# Replacements in an antibody Fv modelled against an Imm6 family immunity protein

Target, an Imm6 family immunity protein from Bacillales (possibly a single domain): MDQFNNLSVDAKVVYLLSLSESIIPNISQSAGYKIAVESLEEAWKWVKFKNIEAHNLYLYLENMDEQDIMTYTQLEDDCDKEKVWICIGNALAYIIREAYHYEKKAIFLKKLRVLMMRQLKVL

Starting Fv: VH: EVQLVQSGAEVKKPGSSVKVSCKASGGFFFALPINWVRQAPGQGLEWMGGIIPIIGIPNYAQKFQGRVTITADESTSTAYMELSSLRSEDTAVYFCARPIKHHKKRGAIWGQGTMVTVSS VL: QSVLTQPPSASGTPGLRVTISCSGSSSIIGNNHINWYQHLPGTAPKLLIHSNNKRPSGVPDRFSGSKSGTSASLAISGLQSEDEADYYCAAQDYSLLTVVFGGGTKLTVL

Predicted starting complex, target first:
């Protein structure tokens, strides 16, 4: 845990995604497996390219159509498979949190760049 | 099953603050939103704000921006709503609520409510 | 003032149909799912309609919802005396970051 806490955000995300990929085959026969796989694929795109909206990642965890990890966790009857769902859900939740923080920081930096460009034009 | 248990009733003086707690049992406490809604006597339901605990970034109704603070403590599965600079019109029952995530049951789970009375 | 406007009261006759309106801007009504809650003061609100027109399990089919443009509507057919309650529309962004309630409608069954 201490070694994990010393990692950069991107390294933490990669670590969690790698762990999630190692355990996801255990739920390959469960309802919602395709949604779980897709959520990891989108999270990989986010860490690599930062081109996925945090909100769209969140919808894999919870949405109105009940096609989400939280619903499939509740549908899972097998205790060991439920633990896999919970682990993947927690990993995705961490990644979603970092994606929202990234978007907030990016908005701030964009505003700062506009202000600095105004100052440079005046000079 | 899943329950939301709120802290007890409070009597406060104008100008003070109140902090109401909402303890969740079971499930994905951290992934579902916790919303705060109040109802003053003879008034309708009024949304104050909410938080998705694992995201940790609250969203506030504009009316309460600057007076309300919503937080969540993952270690205790507890959300908090703090309202500062209390006025008599803040006298209300305060509820926390979160959606039920279940294929056979839809809706929201509501806490029992916390009566806050603001009087001198 | 609520950004979702409901009539403060409505009345209906047992066995007949009543509708309750909920008006707002196109950005609020058009961009969000509309929920309807039944509320008896002193109790927790009960969800009647989610996603504009869908009933949760256990809600009788005499409750129905609709949405069009800047307006949403709750309809109660076969009105019963136990339907006397307060009714709220709510606009819910399913990022779950914002919820807006209407002012509520007190329904009286005569």
């Amino acid at each position: 845990m201490d070694q994990f806490n010393n990692l950069s955000v991107d390294a933490k995300v990669v670590y969690l995604l790698s762990l999630s990929e190692s355990i996801i085959p255990n739920i390959s026969q469960s309802a919602g497996y395709k949604i779980a796989v897709e959520s990891l694929e989108e999270a990989w795109k986010w860490v690599k390219f930062k081109n996925i909206e945090a909100h769209n990642l969140y919808l894999y965890l919870e949405n109105m159509d009940e096609q989400d990890i939280m619903t499939y966790t509740q549908l899972e009857d097998d205790c060991d498979k439920e633990k896999v769902w919970i682990c993947i859900g927690n990993a995705l939740a961490y990644i979603i949190r970092e994606a929202y923080h990234y978007e907030k920081k990016a908005i701030f930096l964009k505003k700062l760049r506009v202000l600095m460009m105004r100052q440079l034009k005046v000079l | 099953e899943v329950q939301l248990v709120q802290s007890g009733a409070e009597v406060k003086k104008p100008g003070s603050s109140v902090k109401v707690s909402c303890k969740a049992s079971g499930g994905f406490f951290f992934a579902l939103p916790i919303n705060w809604v109040r109802q003053a006597p003879g008034q309708g339901l009024e949304w104050m704000g909410g938080i998705i605990p694992i995201i940790g970034i609250p969203n506030y109704a504009q009316k309460f921006q600057g007076r309300v603070t919503i937080t969540a403590d993952e270690s205790t599965s507890t959300a908090y709503m703090e309202l500062s600079s209390l006025r008599s019109e803040d006298t209300a029952v305060y509820f926390c609520a979160r959606p039920i995530k279940h294929h056979k049951k839809r809706g929201a789970i509501w806490g029992q409510g916390t009566m806050v009375t603001v009087s001198s | 003032q609520s950004v979702l406007t409901q009539p403060p009261s409505a009345s209906g006759t047992p066995g007949l149909r009543v509708t309750i309106s909920c008006s707002g801007s196109s950005s609020i009504i058009g961009n969000n799912h509309i929920n309807w809650y039944q509320h008896l003061p002193g109790t927790a609100p009960k969800l009647l309609i989610h996603s504009n027109n869908k009933r949760p399990s256990g809600v009788p089919d005499r409750f129905s919802g609709s949405k069009s443009g800047t307006s949403a509507s709750l309809a109660i057919s076969g009105l019963q005396s136990e339907d006397e309650a307060d009714y709220y529309c709510a606009a819910q962004d399913y990022s779950l970051l914002t919820v807006v309630f209407g002012g509520g409608t007190k329904l009286t069954v005569l």

The site comprised helical surfaces within A54–Y100, an acidic loop spanning E62–D68, and the loop residue D77. Target residues carry no prefix, H: and L: mark the binder's heavy and light chains, and numbering is sequential along each chain. All structures and binding effects were computed, and experiments would be needed to confirm them.

Each mutant was built on and compared with the reference, the best design up to that point. The first reference was the starting Fv, which could not be placed reliably on the target.

## CDR-L3 and the heavy-chain loops

Mutant 1 combined H:G56E in CDR-H2 with L:S95N in CDR-L3, where no contacts could yet be assigned. Predicted affinity was essentially unchanged. The binding mode remained undefined, leaving no structural explanation.

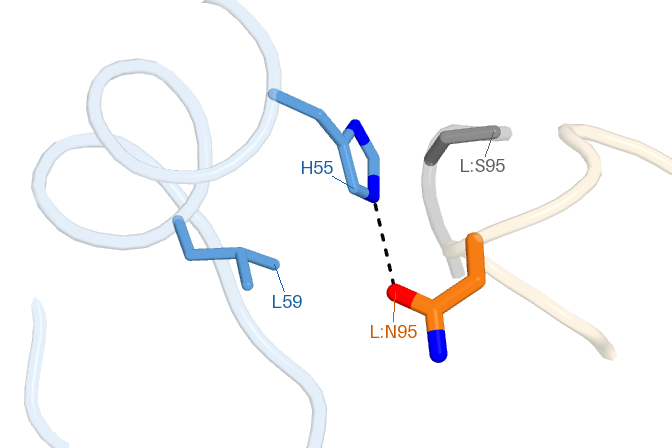
L:S95N near target H55 and L59, with the old side chain gray, the new one orange and target residues blue. Throughout, dashed lines are the polar contacts of just the one model drawn; the discussion ignores those that don't recur across predictions.

Mutant 2 paired L:S95N with H:P99R in CDR-H3, again at positions without assignable contacts. Computed binding went up sharply, and this became the reference. H:R99 formed a salt bridge with E62 and lay against M64, while L:N95 contacted H55, with a backbone hydrogen bond. A positive charge facing the acidic loop probably mattered most, although it was not tested alone.

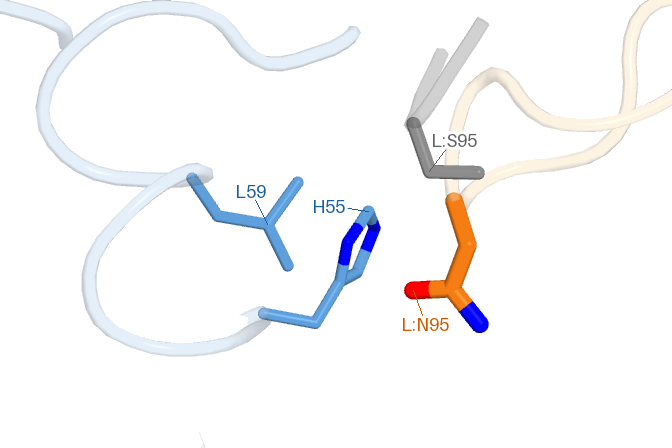
L:S95N near H55 and L59, with the old binder superposed on the new pose.

In mutant 3, L:Q92E and L:L96F altered two CDR-L3 residues resting on M64, the leucine also touching E62 and N63. The pair was expected to hurt. L:F96 additionally reached Y58 and L:E92 stayed on M64, but the L:Y94–D65 hydrogen bond disappeared. Added negative charge near an acidic loop may have been unfavorable.

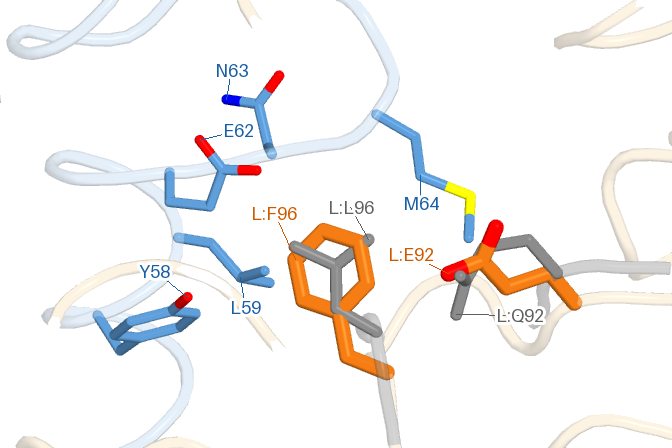
L:L96F and L:Q92E with Y58, L59 and E62–M64.

## CDR-H2, CDR-H3 and neighboring positions

Mutant 4 carried H:I55L and H:K101F. The isoleucine had rested on Y100, while the lysine formed salt bridges with E62 and D68, hydrogen-bonded to T71 and the N63 backbone, and touched M70. Predicted affinity decreased steeply, and no reliable pose remained. Phenylalanine can supply none of those polar interactions, making it the likelier cause.

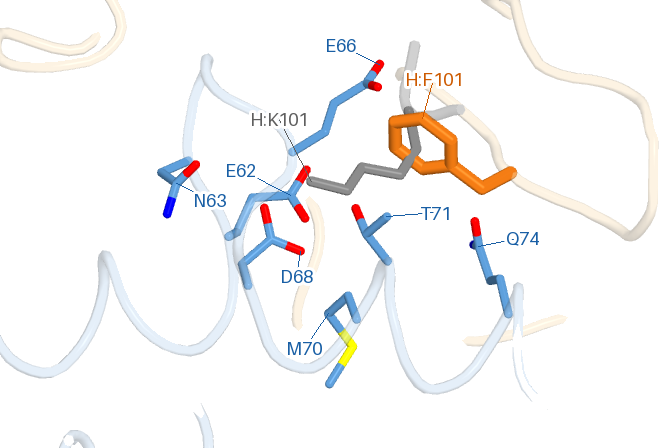
H:K101F superposed on the earlier pose, among residues including E62, N63, D68 and T71.

Mutant 5 introduced H:I52Y, H:I55P, H:I57L and H:R106N. H:I52 had contacted Y58 and H:I55 Y100, whereas H:I57 grazed target K104 and H:R106 had no stable partner. Computed binding went down substantially. The pose shifted, H:Y52 only brushed Y58, and H:I54 left Y58 and I96. Reshaping CDR-H2 may have spoiled its fit against the helices.

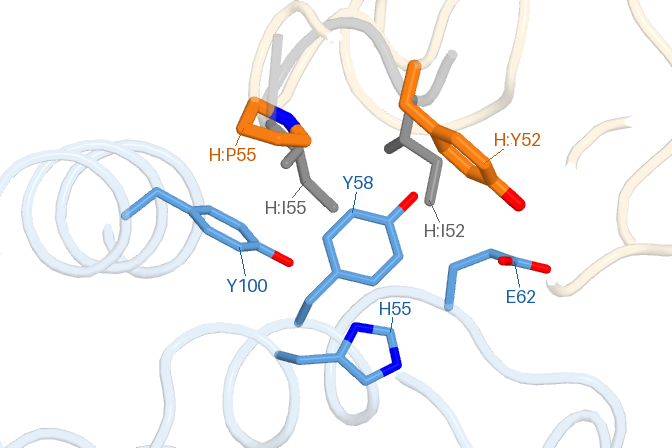
H:I52Y and H:I55P with H55, Y58, E62 and Y100.

H:A31F, H:I52V, H:K101R and L:K54R made up mutant 6. These changed a CDR-H1 alanine whose backbone bonded to Y58, the isoleucine on Y58, the lysine bridging E62 and D68, and a CDR-L2 lysine without lasting contacts. The set was expected to hurt considerably. H:F31 gained L61, M70 and A93, while H:R101 kept both salt bridges but lost M70 and T71. Charge alone may therefore be insufficient at H:101, although the other replacements could have contributed.

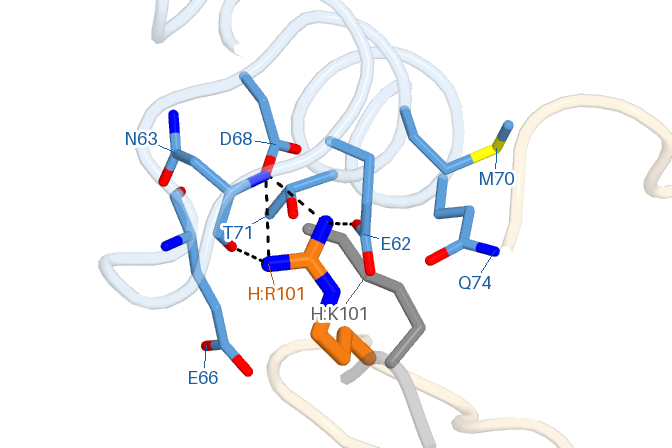
H:K101R among residues including E62, D68, M70 and T71.

Mutant 7 joined H:K101L, at the same bridging lysine, to L:Y94K, at a tyrosine that contacted M64 and hydrogen-bonded to D65. A large decrease in predicted affinity followed. L:K94 formed a salt bridge with D65 and touched L59, but H:L101 merely skimmed Q74. One new ion pair apparently could not offset the lost lysine network.

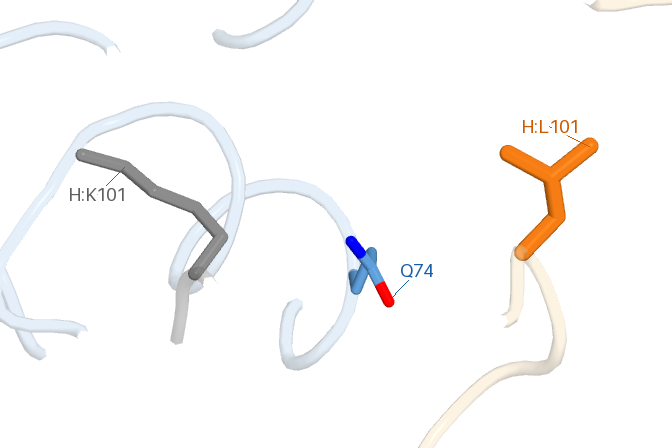
H:K101L near Q74, with the old binder superposed on the new pose.

Mutant 8 contained H:A31P, H:I57L, H:R99E and L:Y94S, at residues that had contacted Y58, K104 (lightly), E62/M64 and M64/D65, respectively. Computed binding went down. H:P31 kept the backbone bond and added L61 and M70, but H:E99 had no stable partner and L:S94 made only glancing contacts. Repulsion between H:E99 and the acidic loop was a plausible cause.

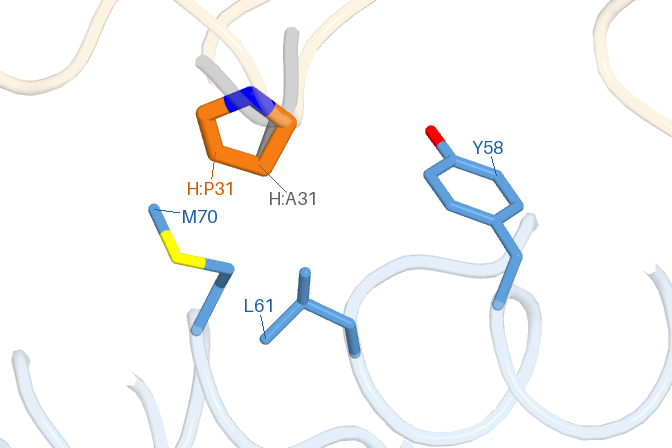
H:A31P with Y58, L61 and M70.

In mutant 9, H:P33Y and H:K105N changed residues that grazed Y58 and Q74, while H:R99H and H:K101F replaced both salt-bridge partners of E62. Predicted affinity decreased sharply. The Fv could no longer be placed reliably, probably because CDR-H3 had lost much of its positive charge.

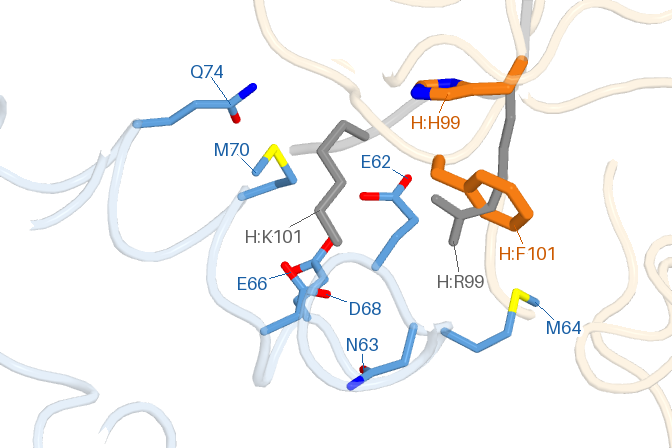
H:K101F and H:R99H superposed on the earlier pose, near residues including E62, M64 and D68.

Mutant 10 combined H:I52V, H:I54A, H:K101H and L:Y94W. Besides the residues on Y58, E62/D68 and M64/D65, this altered H:I54, which nestled among Y58, A93, I96 and R97. The combination was expected to hurt badly. In a shifted pose, H:A54 scarcely reached A93 and R97, and H:H101 hydrogen-bonded to D68 and T71 without forming salt bridges. Both hydrophobic and electrostatic anchoring appeared weakened.

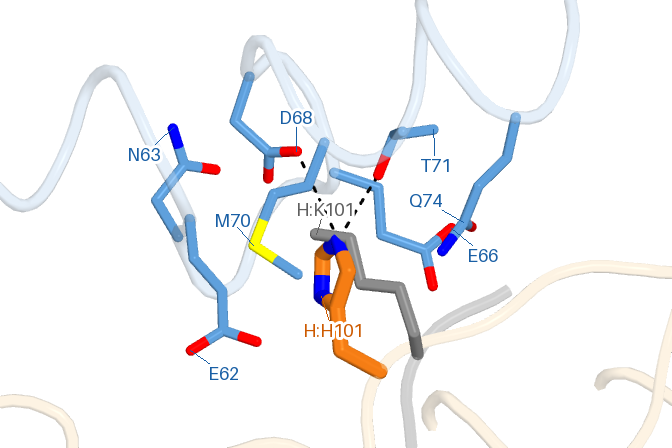
H:K101H among residues including E62, E66, D68 and T71.

## CDR-H2 and the helical face

Mutant 11 carried H:I55W, H:H102Y, H:R106Y and L:H33Q. H:I55 had touched Y100, H:H102 L75 and L:H33 M64, while H:R106 had no persistent contact. Computed binding went far down. With no dependable pose, crowding by tryptophan and loss of positive charge could not be distinguished as causes.

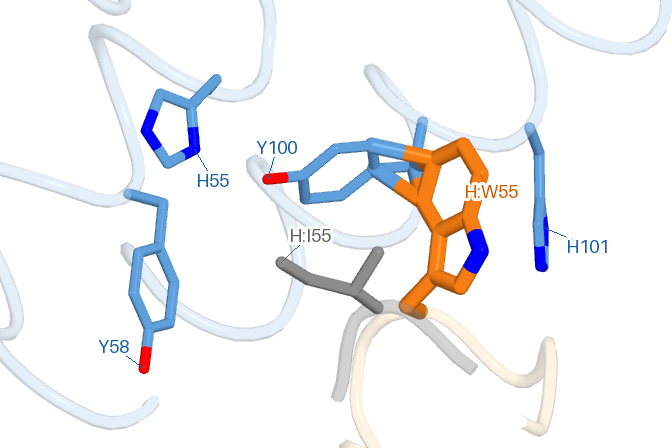
H:I55W with target H55, Y58, Y100 and H101.

Mutant 12 was confined to CDR-H2, with H:I52T and H:I55F at the residues resting on Y58 and Y100. Predicted affinity decreased markedly. H:F55 touched both tyrosines, but H:T52 lost Y58 and the pose moved. A smaller, polar residue beside a bulkier one may have fitted this surface poorly.

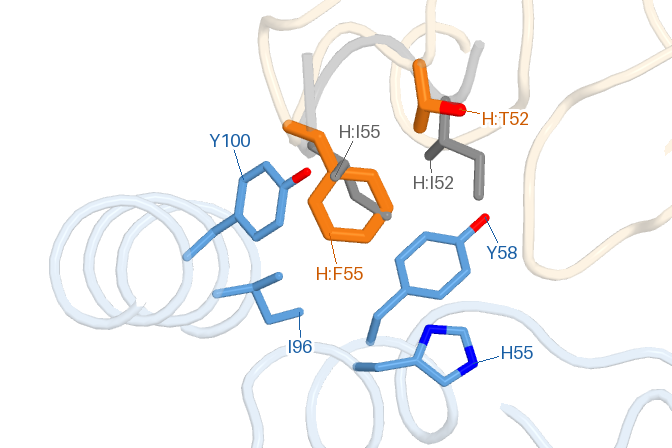
H:I55F and H:I52T with H55, Y58, I96 and Y100.

Mutant 13 introduced H:I54V, H:H102N, L:K54Y and L:D93P. H:I54 had occupied the Y58/A93/I96/R97 patch and H:H102 had touched L75, while L:D93 brushed M64 and L:K54 lacked a regular partner. These replacements were expected to hurt greatly. H:V54 retained only A93, and H:N102 left L75 for a marginal contact with E66. Reduced nonpolar packing probably contributed.

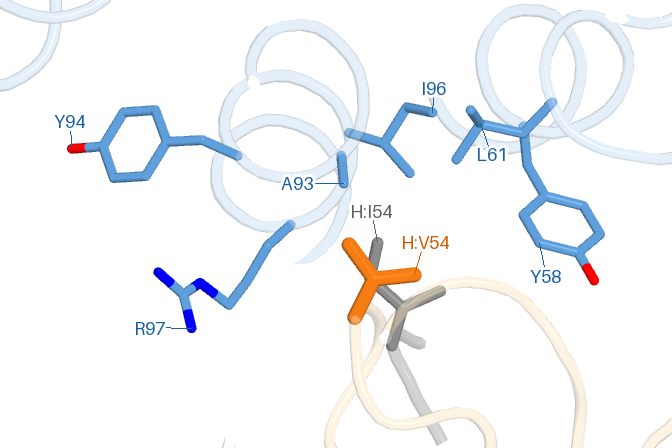
H:I54V among residues including Y58, A93, I96 and R97.

Mutant 14 comprised H:F30L, H:I52Y, H:I54V and L:Y94L, at residues contacting A93, Y58, the patch around I96, and M64/D65, respectively. Computed binding went down. H:L30 kept A93, but H:V54 lost it, H:Y52 hardly reached Y58, and L:L94 lost D65. As in mutants 5 and 12, the pose shifted and H:F28 met I86 and G89, suggesting that H:I52 helped to set the orientation.

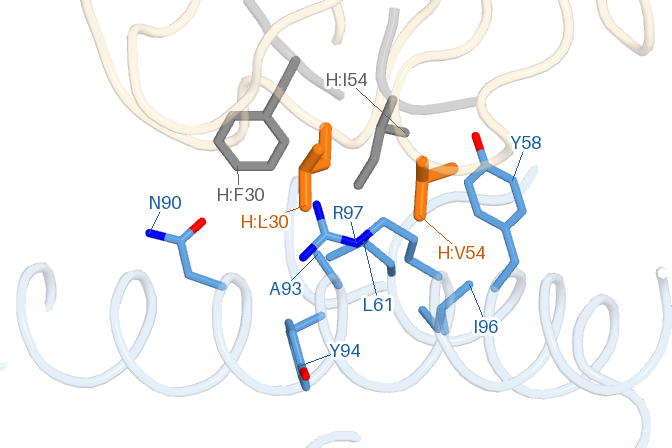
H:I54V and H:F30L among residues including Y58, A93, I96 and R97.

## Heavy- and light-chain loops around the site

Mutant 15 combined H:L32F, H:I55L, L:Y94K and L:L96F. H:L32 in CDR-H1 had lacked a stable contact, while H:I55 touched Y100, L:Y94 M64/D65, and L:L96 E62–M64. Predicted affinity increased, making this the new reference. H:F32 reached E62 and M70, and L:F96 added Y58. H:L55 lay against A54, H55 and Y58, with a backbone hydrogen bond to Y100, whereas L:K94 only skimmed L59 and M64.

Broader packing around intact CDR-H3 salt bridges probably explained the gain, although no replacement was isolated. The reappearance of L:L96F, H:I55L and L:Y94K also cast suspicion on their partners in mutants 3, 4 and 7.

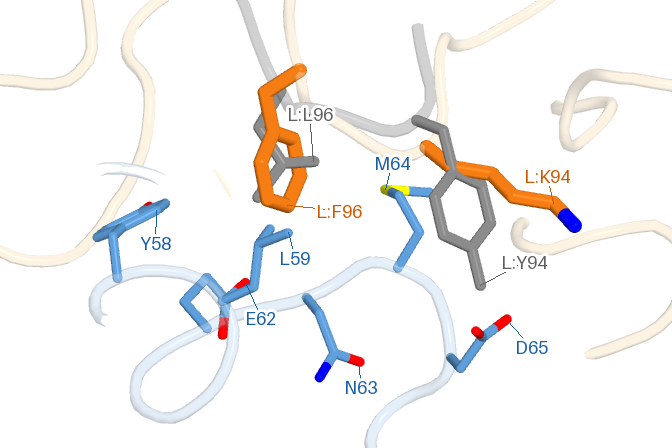
L:L96F and L:Y94K with Y58, L59 and E62–D65.

Mutant 16 carried H:I52Y, H:H103W, H:K104Y and L:D93F. H:I52 had rested on Y58, H:H103 and L:D93 had grazed Q74 and M64, and H:K104 had formed a salt bridge with D77 and a hydrogen bond to the L75 backbone. Computed binding went down steeply. No reliable pose was found, perhaps reflecting the added aromatic bulk and the loss of D77's partner.

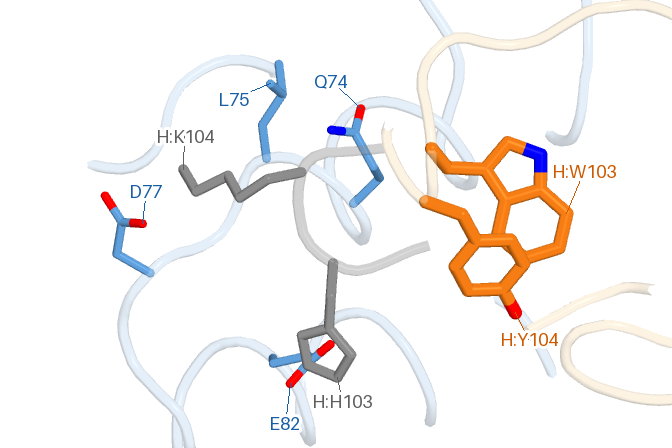
H:K104Y and H:H103W superposed on the earlier pose, near Q74, L75, D77 and E82.

## The complete interface

Mutant 15 was the best design overall, with a confidently modelled interface and far higher predicted affinity than the starting Fv. It carried forward H:P99R and L:S95N and added H:L32F, H:I55L, L:Y94K and L:L96F.

Final Fv: VH: EVQLVQSGAEVKKPGSSVKVSCKASGGFFFAFPINWVRQAPGQGLEWMGGIIPILGIPNYAQKFQGRVTITADESTSTAYMELSSLRSEDTAVYFCARRIKHHKKRGAIWGQGTMVTVSS VL: QSVLTQPPSASGTPGLRVTISCSGSSSIIGNNHINWYQHLPGTAPKLLIHSNNKRPSGVPDRFSGSKSGTSASLAISGLQSEDEADYYCAAQDKNFLTVVFGGGTKLTVL

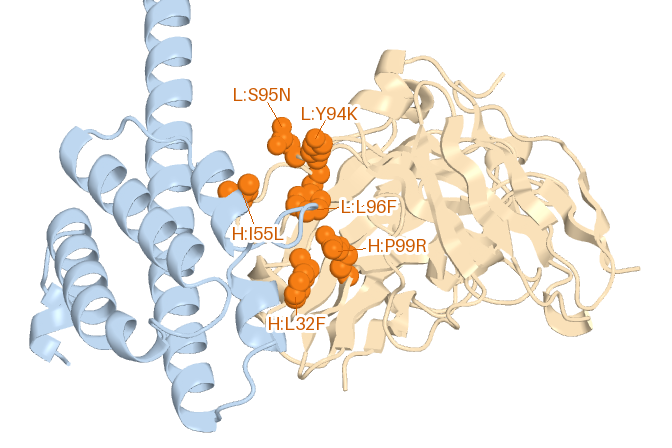
The final complex, with the target pale blue, the binder pale orange and side chains differing from the start as orange spheres.

The predictions favored positive side chains facing the target's acidic residues. H:R99 paired with E62 and E66, H:K101 with E62 and D68, and H:K104 with D77, while H:R106 and L:K54 also engaged E66 in the final model. Every mutant that replaced H:K101, even with arginine, had much lower predicted affinity, although each carried other changes.

On the helices, the predictions favored medium-sized aliphatic residues: H:I52 on Y58, H:I54 among Y58, A93, I96 and R97, and H:L55 against A54, H55 and Y58. Phenylalanine suited H:30 on L61 and A93, H:32 on E62 and M70, and L:96 on Y58 and E62–M64.

The predictions argued against combinations that removed CDR-H3 charge, added carboxylates near the acidic loop, shortened H:I54, replaced H:I52, or put proline or a large aromatic residue at H:55.